Biochemist: The target is the BLUF domain-containing protein from Rhodothermales, and the binder is a nanobody. Residues are numbered sequentially along each chain.
Target sequence: MTDPVEILGHEPDPLHALAYLSTPTVPFSDDAVNDLLLASRTWNAMHAITGKLIVLEDDGEVVRFAQWIEGPRSELDACIRRIVADDRHASIDVRRRGPVEARRFPDWDMAFSHADAVSFEGQSGELTGTPR
Starting nanobody, our first template: QVKLEESGGGLVQAGGSLRLSCAASGSVSSIRAVGWFRQAPGKEREFVADILFTINMTYYADSVKGRFTIYRDNYKNTVYLQMNSLKPEDTAVYYCNAAVLGRPYDYWGQGTQVTVSS

The two are predicted to dock like this:
Amino acid sequence: MTDPVEILGHEPDPLHALAYLSTPTVPFSDDAVNDLLLASRTWNAMHAITGKLIVLEDDGEVVRFAQWIEGPRSELDACIRRIVADDRHASIDVRRRGPVEARRFPDWDMAFSHADAVSFEGQSGELTGTPR
Amino acid sequence: QVKLEESGGGLVQAGGSLRLSCAASGSVSSIRAVGWFRQAPGKEREFVADILFTINMTYYADSVKGRFTIYRDNYKNTVYLQMNSLKPEDTAVYYCNAAVLGRPYDYWGQGTQVTVSS
Repeated sequence: MTDPVEILGHEPDPLHALAYLSTPTVPFSDDAVNDLLLASRTWNAMHAITGKLIVLEDDGEVVRFAQWIEGPRSELDACIRRIVADDRHASIDVRRRGPVEARRFPDWDMAFSHADAVSFEGQSGELTGTPR
Repeated sequence: QVKLEESGGGLVQAGGSLRLSCAASGSVSSIRAVGWFRQAPGKEREFVADILFTINMTYYADSVKGRFTIYRDNYKNTVYLQMNSLKPEDTAVYYCNAAVLGRPYDYWGQGTQVTVSS
């Protein structure tokens, strides 16, 4: 019955999530948003990541991003590194990073929506973590 | 463009301590995060800890939380991993990694061996 799994480091890779807001450093046209979504969905499908991206708009301009991503801890940690290294956004405000019991978006490599930036600020805790 | 060199590994008795160093050179001002990973023979590389520079947030694997501490010294461009209360299960090659602004790939060091004897 002796199992060296604990020594080998193949313990279950528990489900984790990251919720964050950020500010674009460049204008995001509809085409640029679509390119971002395609790349995110491709990566997420390959890495067992699911989630949701909300582009927050003011007068039709993308002024912030809000994102929830979830997946195996090891894959999520790799995603976090790509997020902090991406120079297309800044002022990253991490609202949640840690274990979760279940996926919120199990059927979506990246669900997507637009929201009004002003209205969303009143509801941000529902997606990106604790409201304050 | 960024080079990472790990040091501080070695042989230590269970319950002992080691401090690993990840010294960065090159375009160090663009580093946004540094992490430590480890890999035992025949196993997949696993996350140990990281520090996100812009918000100074640290995060730890459950298996090391409370025993390991990650911190940085900006003057030396070095990130440290203080490892206390070491267990034989901590035996692995430890790698540091860096996320660099504007780069699509992380940079990796060559690794430093940590061996914890019972």
The structures here are computed, and every effect on binding is presumably a reasonable estimate from a structure prediction model, not a measurement. Round one pairs D50E in CDR2 with N97D in CDR3. Would the nanobody bind better or worse after both substitutions?

Structural biologist: Worse, apparently; that is the prediction, so the template stays as it is. In it, the binder's D50 forms salt bridges with the target's R81 and R97, and N97 hydrogen-bonds to R81. The variant's pose is too uncertain to show what replaces them. Charge alone doesn't explain the drop, since both new side chains are acidic and face arginines. The extra length of E50 may disturb the fit, but the two changes aren't separated.

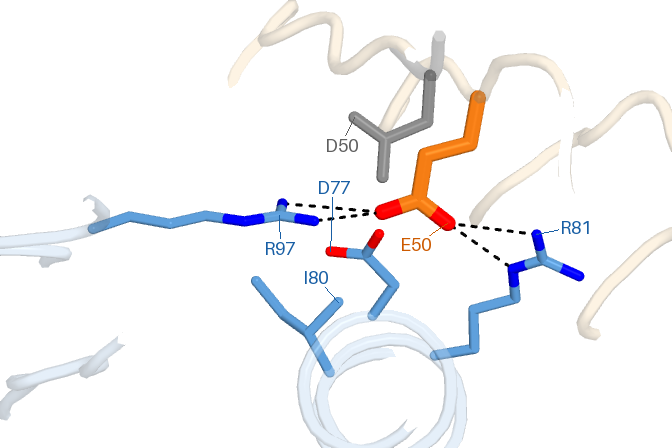
D50E near target residues D77, I80, R81 and R97, with the old side chain in gray, the new one in orange and the target in blue. These views use one predicted model apiece and draw its polar contacts as dashes; the text counts only contacts that most of the models share.

Biochemist: Next, R32W in CDR1 together with G102R in CDR3. Would one anticipate this variant to bind the target less well than the template?

Structural biologist: Yes, much weaker binding is predicted, and neither substitution is kept. R32 rests against the target's V84, while G102 shares a backbone-to-backbone hydrogen bond with A85. Neither contact can be confirmed in the variant, whose modelled pose is unreliable. Both new side chains are large, and R102 puts bulk where there was no side chain at all, so crowding is a plausible cause. Which one does more harm is unknown.

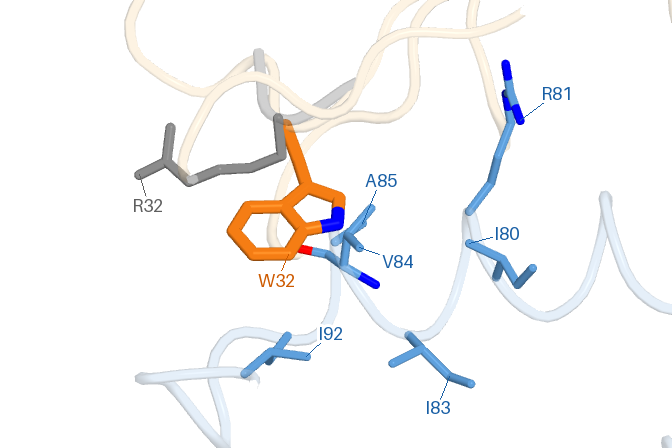
R32W, laid onto the earlier design's pose, near target residues I80, R81, I83, V84, A85 and I92.

Biochemist: I'm tempted to drop the pair V34Q, in CDR1, and A99W, in CDR3, from the panel. Would that mean missing a better binder?

Structural biologist: No, drop it; predicted binding declines sharply, and the template is unchanged. V34 only grazes the target's R81, whereas A99 sits firmly against it. The model can't place the variant well enough to read new contacts. Q34 swaps a greasy side chain for a polar one, and W99 puts a very large ring in place of a methyl group. Size at 99 looks like the likelier problem, but that is an inference from a double change.

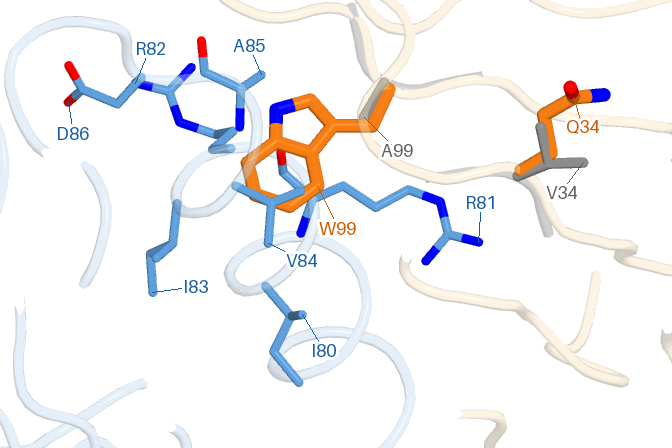
V34Q and A99W, laid onto the earlier design's pose, near target residues I80 to D86.

Biochemist: Hypothetically, would L101W, a single substitution in CDR3, make this binder worse at binding the target or better?

Structural biologist: Worse, by the prediction, so L101 remains. In the template, L101 lies against the target's D87. No trustworthy contact can be assigned to W101. Both side chains are hydrophobic, so the loss probably reflects tryptophan's greater bulk, not its polarity.

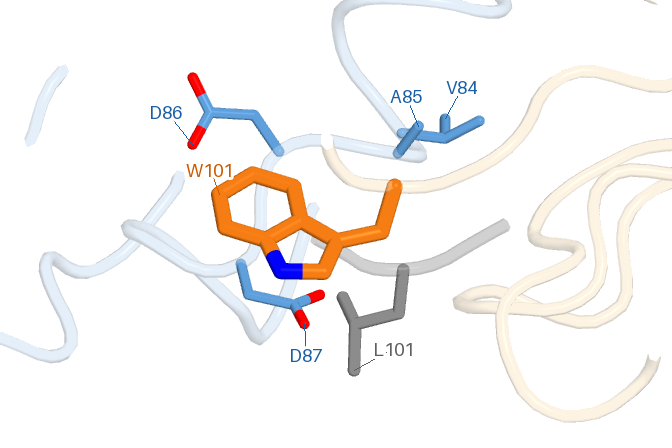
L101W near target residues V84, A85, D86 and D87.

Biochemist: Report the expected binding outcome of G102S, also in CDR3, relative to the template.

Structural biologist: Likely impaired, and by a wide margin in the model. The template keeps G102 and its backbone-to-backbone hydrogen bond with the target's A85. Serine has a backbone too, so in principle it could make the same bond, but the variant's pose is too unclear to tell. Serine's side chain is small, which suggests that there is little room for any side chain here.

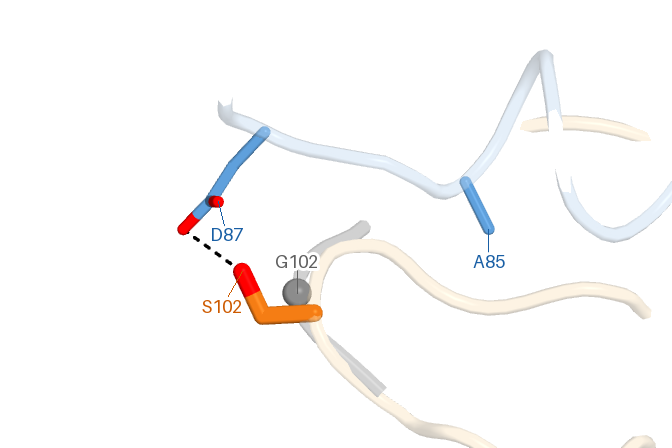
G102S near target residues A85 and D87.

Biochemist: Back to position 101 in CDR3. Would the binder bind better or worse after L101D?

Structural biologist: Much worse, according to the prediction, and leucine stays. L101 touches the target's D87, so an aspartate would bring a second negative charge close to the first while giving up the greasy surface. Repulsion is a reasonable inference, though no dependable pose of the variant is available to show it.

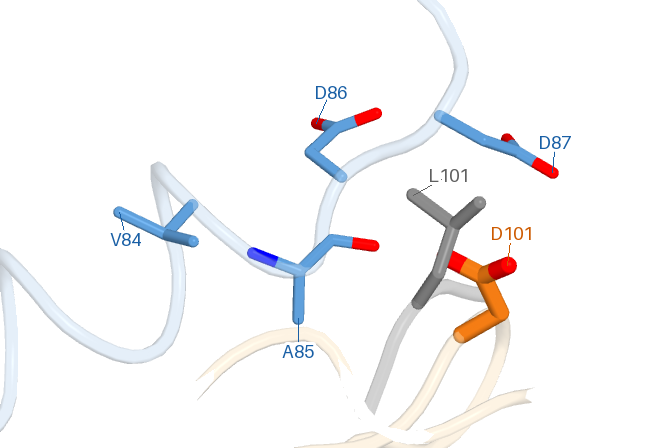
L101D near target residues V84, A85, D86 and D87.

Biochemist: Now Y59E in CDR2 with G102K in CDR3. Would one anticipate the variant to bind the target less well than the template?

Structural biologist: Yes, far weaker binding is predicted, and the template holds. Y59 hydrogen-bonds to the target's H16 and packs against H16, R73, R97 and G98; G102 pairs with A85 through its backbone. The contacts of E59 and K102 can't be read with any confidence. An acid near two arginines might sound attractive, but E59 gives up the aromatic ring, and K102 adds a long side chain where even serine scored poorly. The two effects can't be divided.

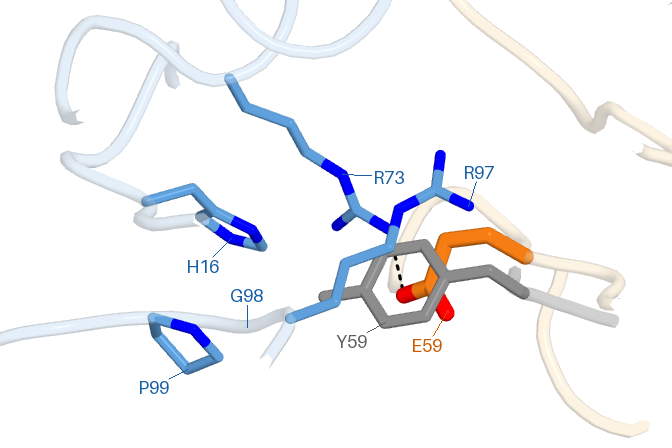
Y59E near target residues H16, R73, R97, G98 and P99.

Biochemist: I'm tempted to drop V100D, in CDR3, from the panel. Would that mean missing a better binder?

Structural biologist: No, drop it; binding is predicted to decline, and V100 is retained. That valine makes only marginal contact with the target's A85, so lost contacts hardly account for the result. A charge replacing a hydrophobic side chain may upset the loop itself, but the uncertain pose leaves that open.

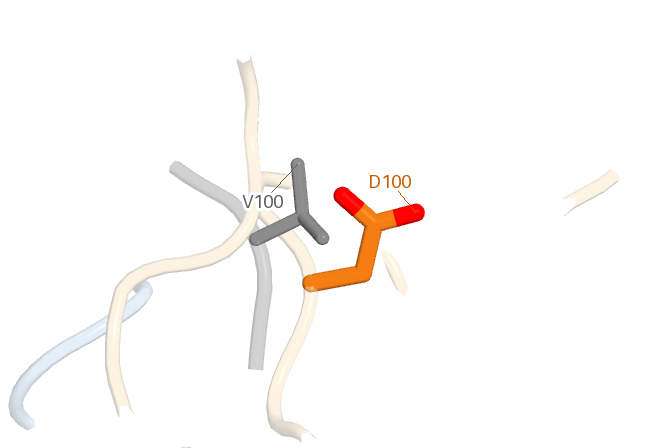
V100D, with no target residue close enough to be drawn.

Biochemist: Hypothetically, would F53L in CDR2 plus R103E in CDR3 make this binder worse at binding the target or better?

Structural biologist: Better, the model predicts, so both substitutions join the template. The contacts don't explain why. Residue 53 has no steady contact with the target as either phenylalanine or leucine, and residue 103 just grazes A85 both before and after. R103E also reverses a charge, which could act at longer range, but nothing here shows that it does. Neither substitution can claim the gain alone.

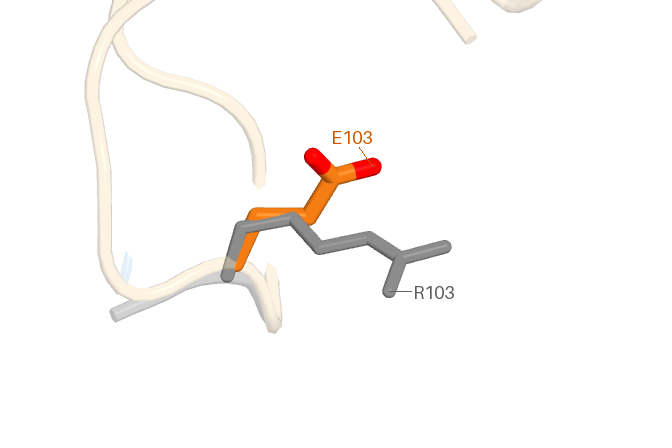
R103E, with no target residue close enough to be drawn.

Biochemist: With L53 and E103 in place, report the expected binding outcome of Y59F, in CDR2, relative to the new template.

Structural biologist: Likely improved, so F59 is carried forward as well. Y59 had hydrogen-bonded to the target's H16 and packed on R97 and G98. F59 gives those up and settles against D77 and I80 instead, while the binder's L52 gains contact with V84. Losing the hydroxyl makes the ring more hydrophobic, which plausibly suits a site beside I80. In the model, that outweighs the lost hydrogen bond.

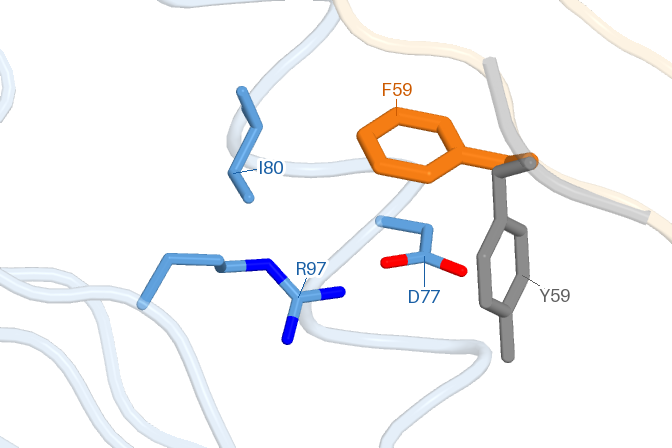
Y59F, with the old binder laid onto the new pose, near target residues D77, I80 and R97.

Biochemist: The template now carries F53L, R103E and Y59F. Would it bind better or worse after G35P in CDR1 and I55Y in CDR2?

Structural biologist: Much worse, as predicted, and neither is adopted. I55 nestles among the target's V84, I92 and V94, an aliphatic patch that matches it well. G35 barely reaches R81. The variant's contacts can't be resolved. Tyrosine is bigger and more polar than isoleucine, and proline is more rigid than glycine, so either could be at fault.

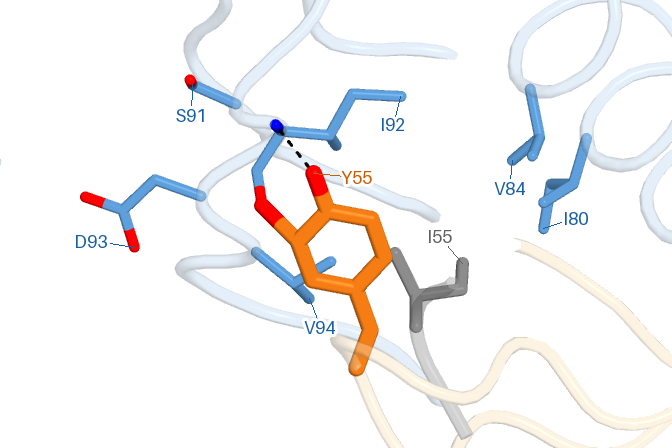
I55Y near target residues I80, V84, S91, I92, D93 and V94.

Biochemist: Two CDR3 substitutions next, L101F and D106Y. Would one anticipate this variant to bind the target less well than the template?

Structural biologist: Yes, far less well in the prediction, so both original residues stay. L101 packs against the target's A85 and D87, and D106 forms a salt bridge with R81. Tyrosine has no negative charge to keep that bridge, which is the clearest likely cost. The larger ring at 101 may add to it, but the poorly defined pose can't settle the shares.

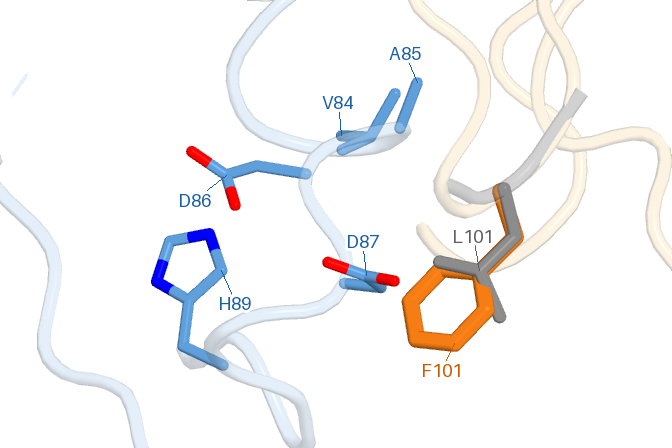
L101F near target residues V84, A85, D86, D87 and H89.

Biochemist: I'm tempted to drop V34I, in CDR1, from the panel. Would that mean missing a better binder?

Structural biologist: No, it is predicted to bind about the same, and the template keeps V34. Valine and isoleucine both merely brush the target's R81. Elsewhere, I55 loses its contact with V94, with no clear effect on the prediction. The swap is mild, one aliphatic side chain for a slightly larger one.

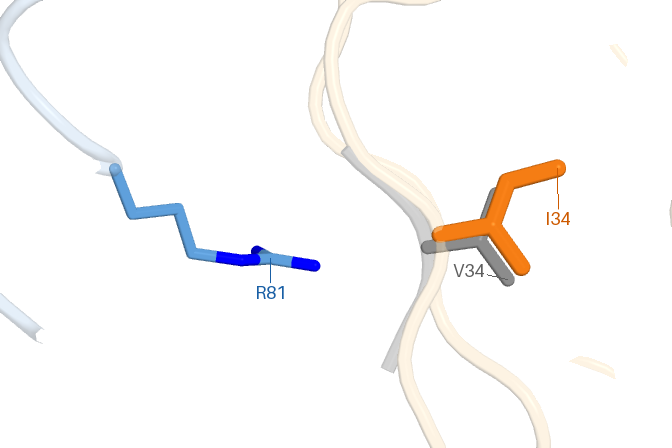
V34I near target residue R81.

Biochemist: Hypothetically, would A33G in CDR1 combined with F59Y in CDR2 make this binder worse at binding the target or better?

Structural biologist: Worse, and by a large predicted margin; A33 and F59 remain. A33 packs on the target's R81, and F59 on D77 and I80. Neither contact can be traced in the variant's doubtful pose. F59Y restores the hydroxyl whose removal came with a predicted gain, so some loss fits, but this pair doesn't show how much each change costs.

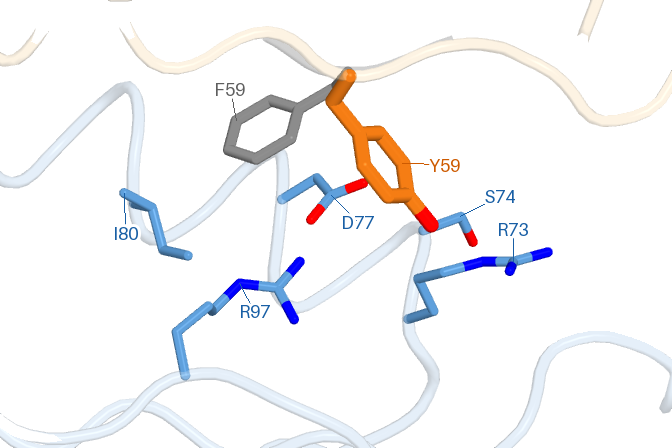
F59Y, laid onto the earlier design's pose, near target residues R73, S74, D77, I80 and R97.

Biochemist: Then A33G by itself. Report its expected binding outcome relative to the template.

Structural biologist: Likely impaired, so alanine stays. With glycine, the packing on the target's R81 shrinks to a marginal touch. The binder's A99 picks up contact with R81, but in the model that doesn't make up for it. The lost methyl group is small, yet it seems to count.

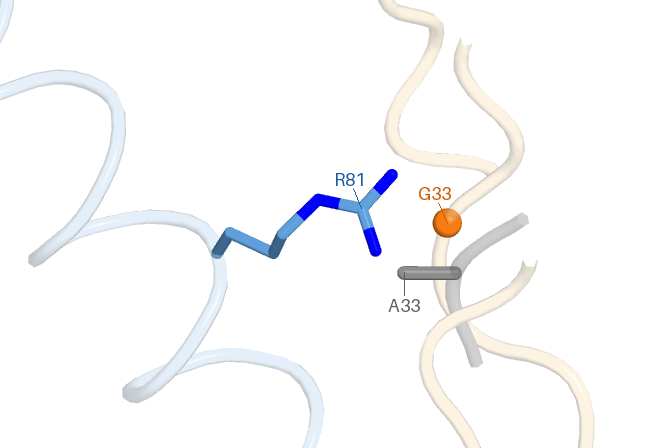
A33G near target residue R81.

Biochemist: And G35D, in CDR1: would the binder bind better or worse after it?

Structural biologist: Much worse, the prediction says, and G35 is kept. Glycine only skims the target's R81. An acid near an arginine might be expected to help, so charge doesn't explain the result. More likely the position has no space for a side chain, though the variant's pose is too vague to confirm it.

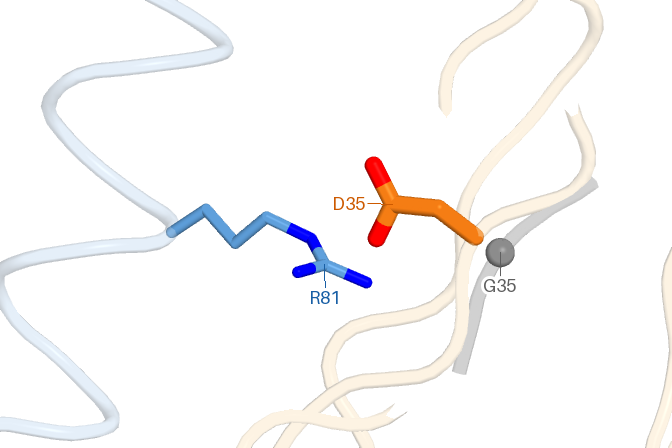
G35D, laid onto the earlier design's pose, near target residue R81.

Biochemist: Which design stands as the overall best?

Structural biologist: The template with F53L, R103E and Y59F, predicted to bind far better than the starting nanobody. Its interface is modelled with moderate confidence.
Best design: QVKLEESGGGLVQAGGSLRLSCAASGSVSSIRAVGWFRQAPGKEREFVADILLTINMTFYADSVKGRFTIYRDNYKNTVYLQMNSLKPEDTAVYYCNAAVLGEPYDYWGQGTQVTVSS

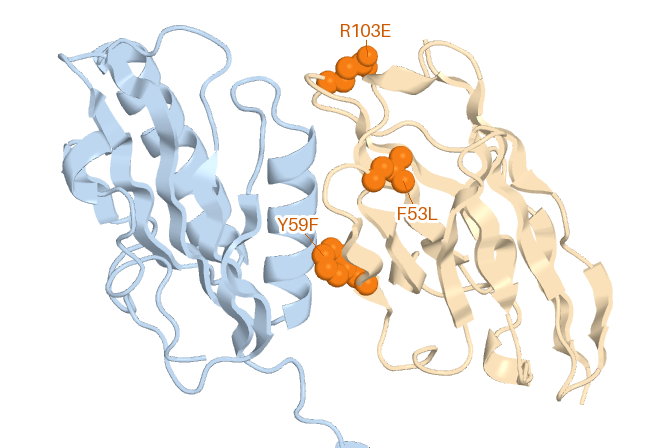
The whole final complex, with the target in pale blue, the binder in pale orange and the side chains that differ from the start as orange spheres.

Biochemist: So what does this target want from a binder?

Structural biologist: The predictions favor a hydrophobic center ringed by acids. On the binder, L52, I55 and M57 cover the target's I80, V84, I92 and V94, so aliphatic or similarly greasy side chains belong there. Position 59 favors an aromatic ring without a hydroxyl, next to D77 and I80.

The target's R81 calls for acidic or hydrogen-bonding partners: D50, N97 and D106 fill that role. Their replacements did poorly, but always in pairs, so the need for each one is likely, not isolated. Charge isn't enough by itself, as G35D shows.

Small residues matter as well. A33 is favored over glycine, and G102 should stay bare, since serine alone was predicted to be far worse. G35 and A99 probably need to stay small too, with the evidence at 99 coming only from a pair. Position 101 favors leucine: tryptophan and aspartate each lowered predicted binding, and phenylalanine did no better in company with D106Y.

What to avoid, then, is bulk at the tight CDR3 positions, an acid beside D87, and polar replacements in the greasy center. F53L and R103E are worth keeping together, with the reason for their gain still open.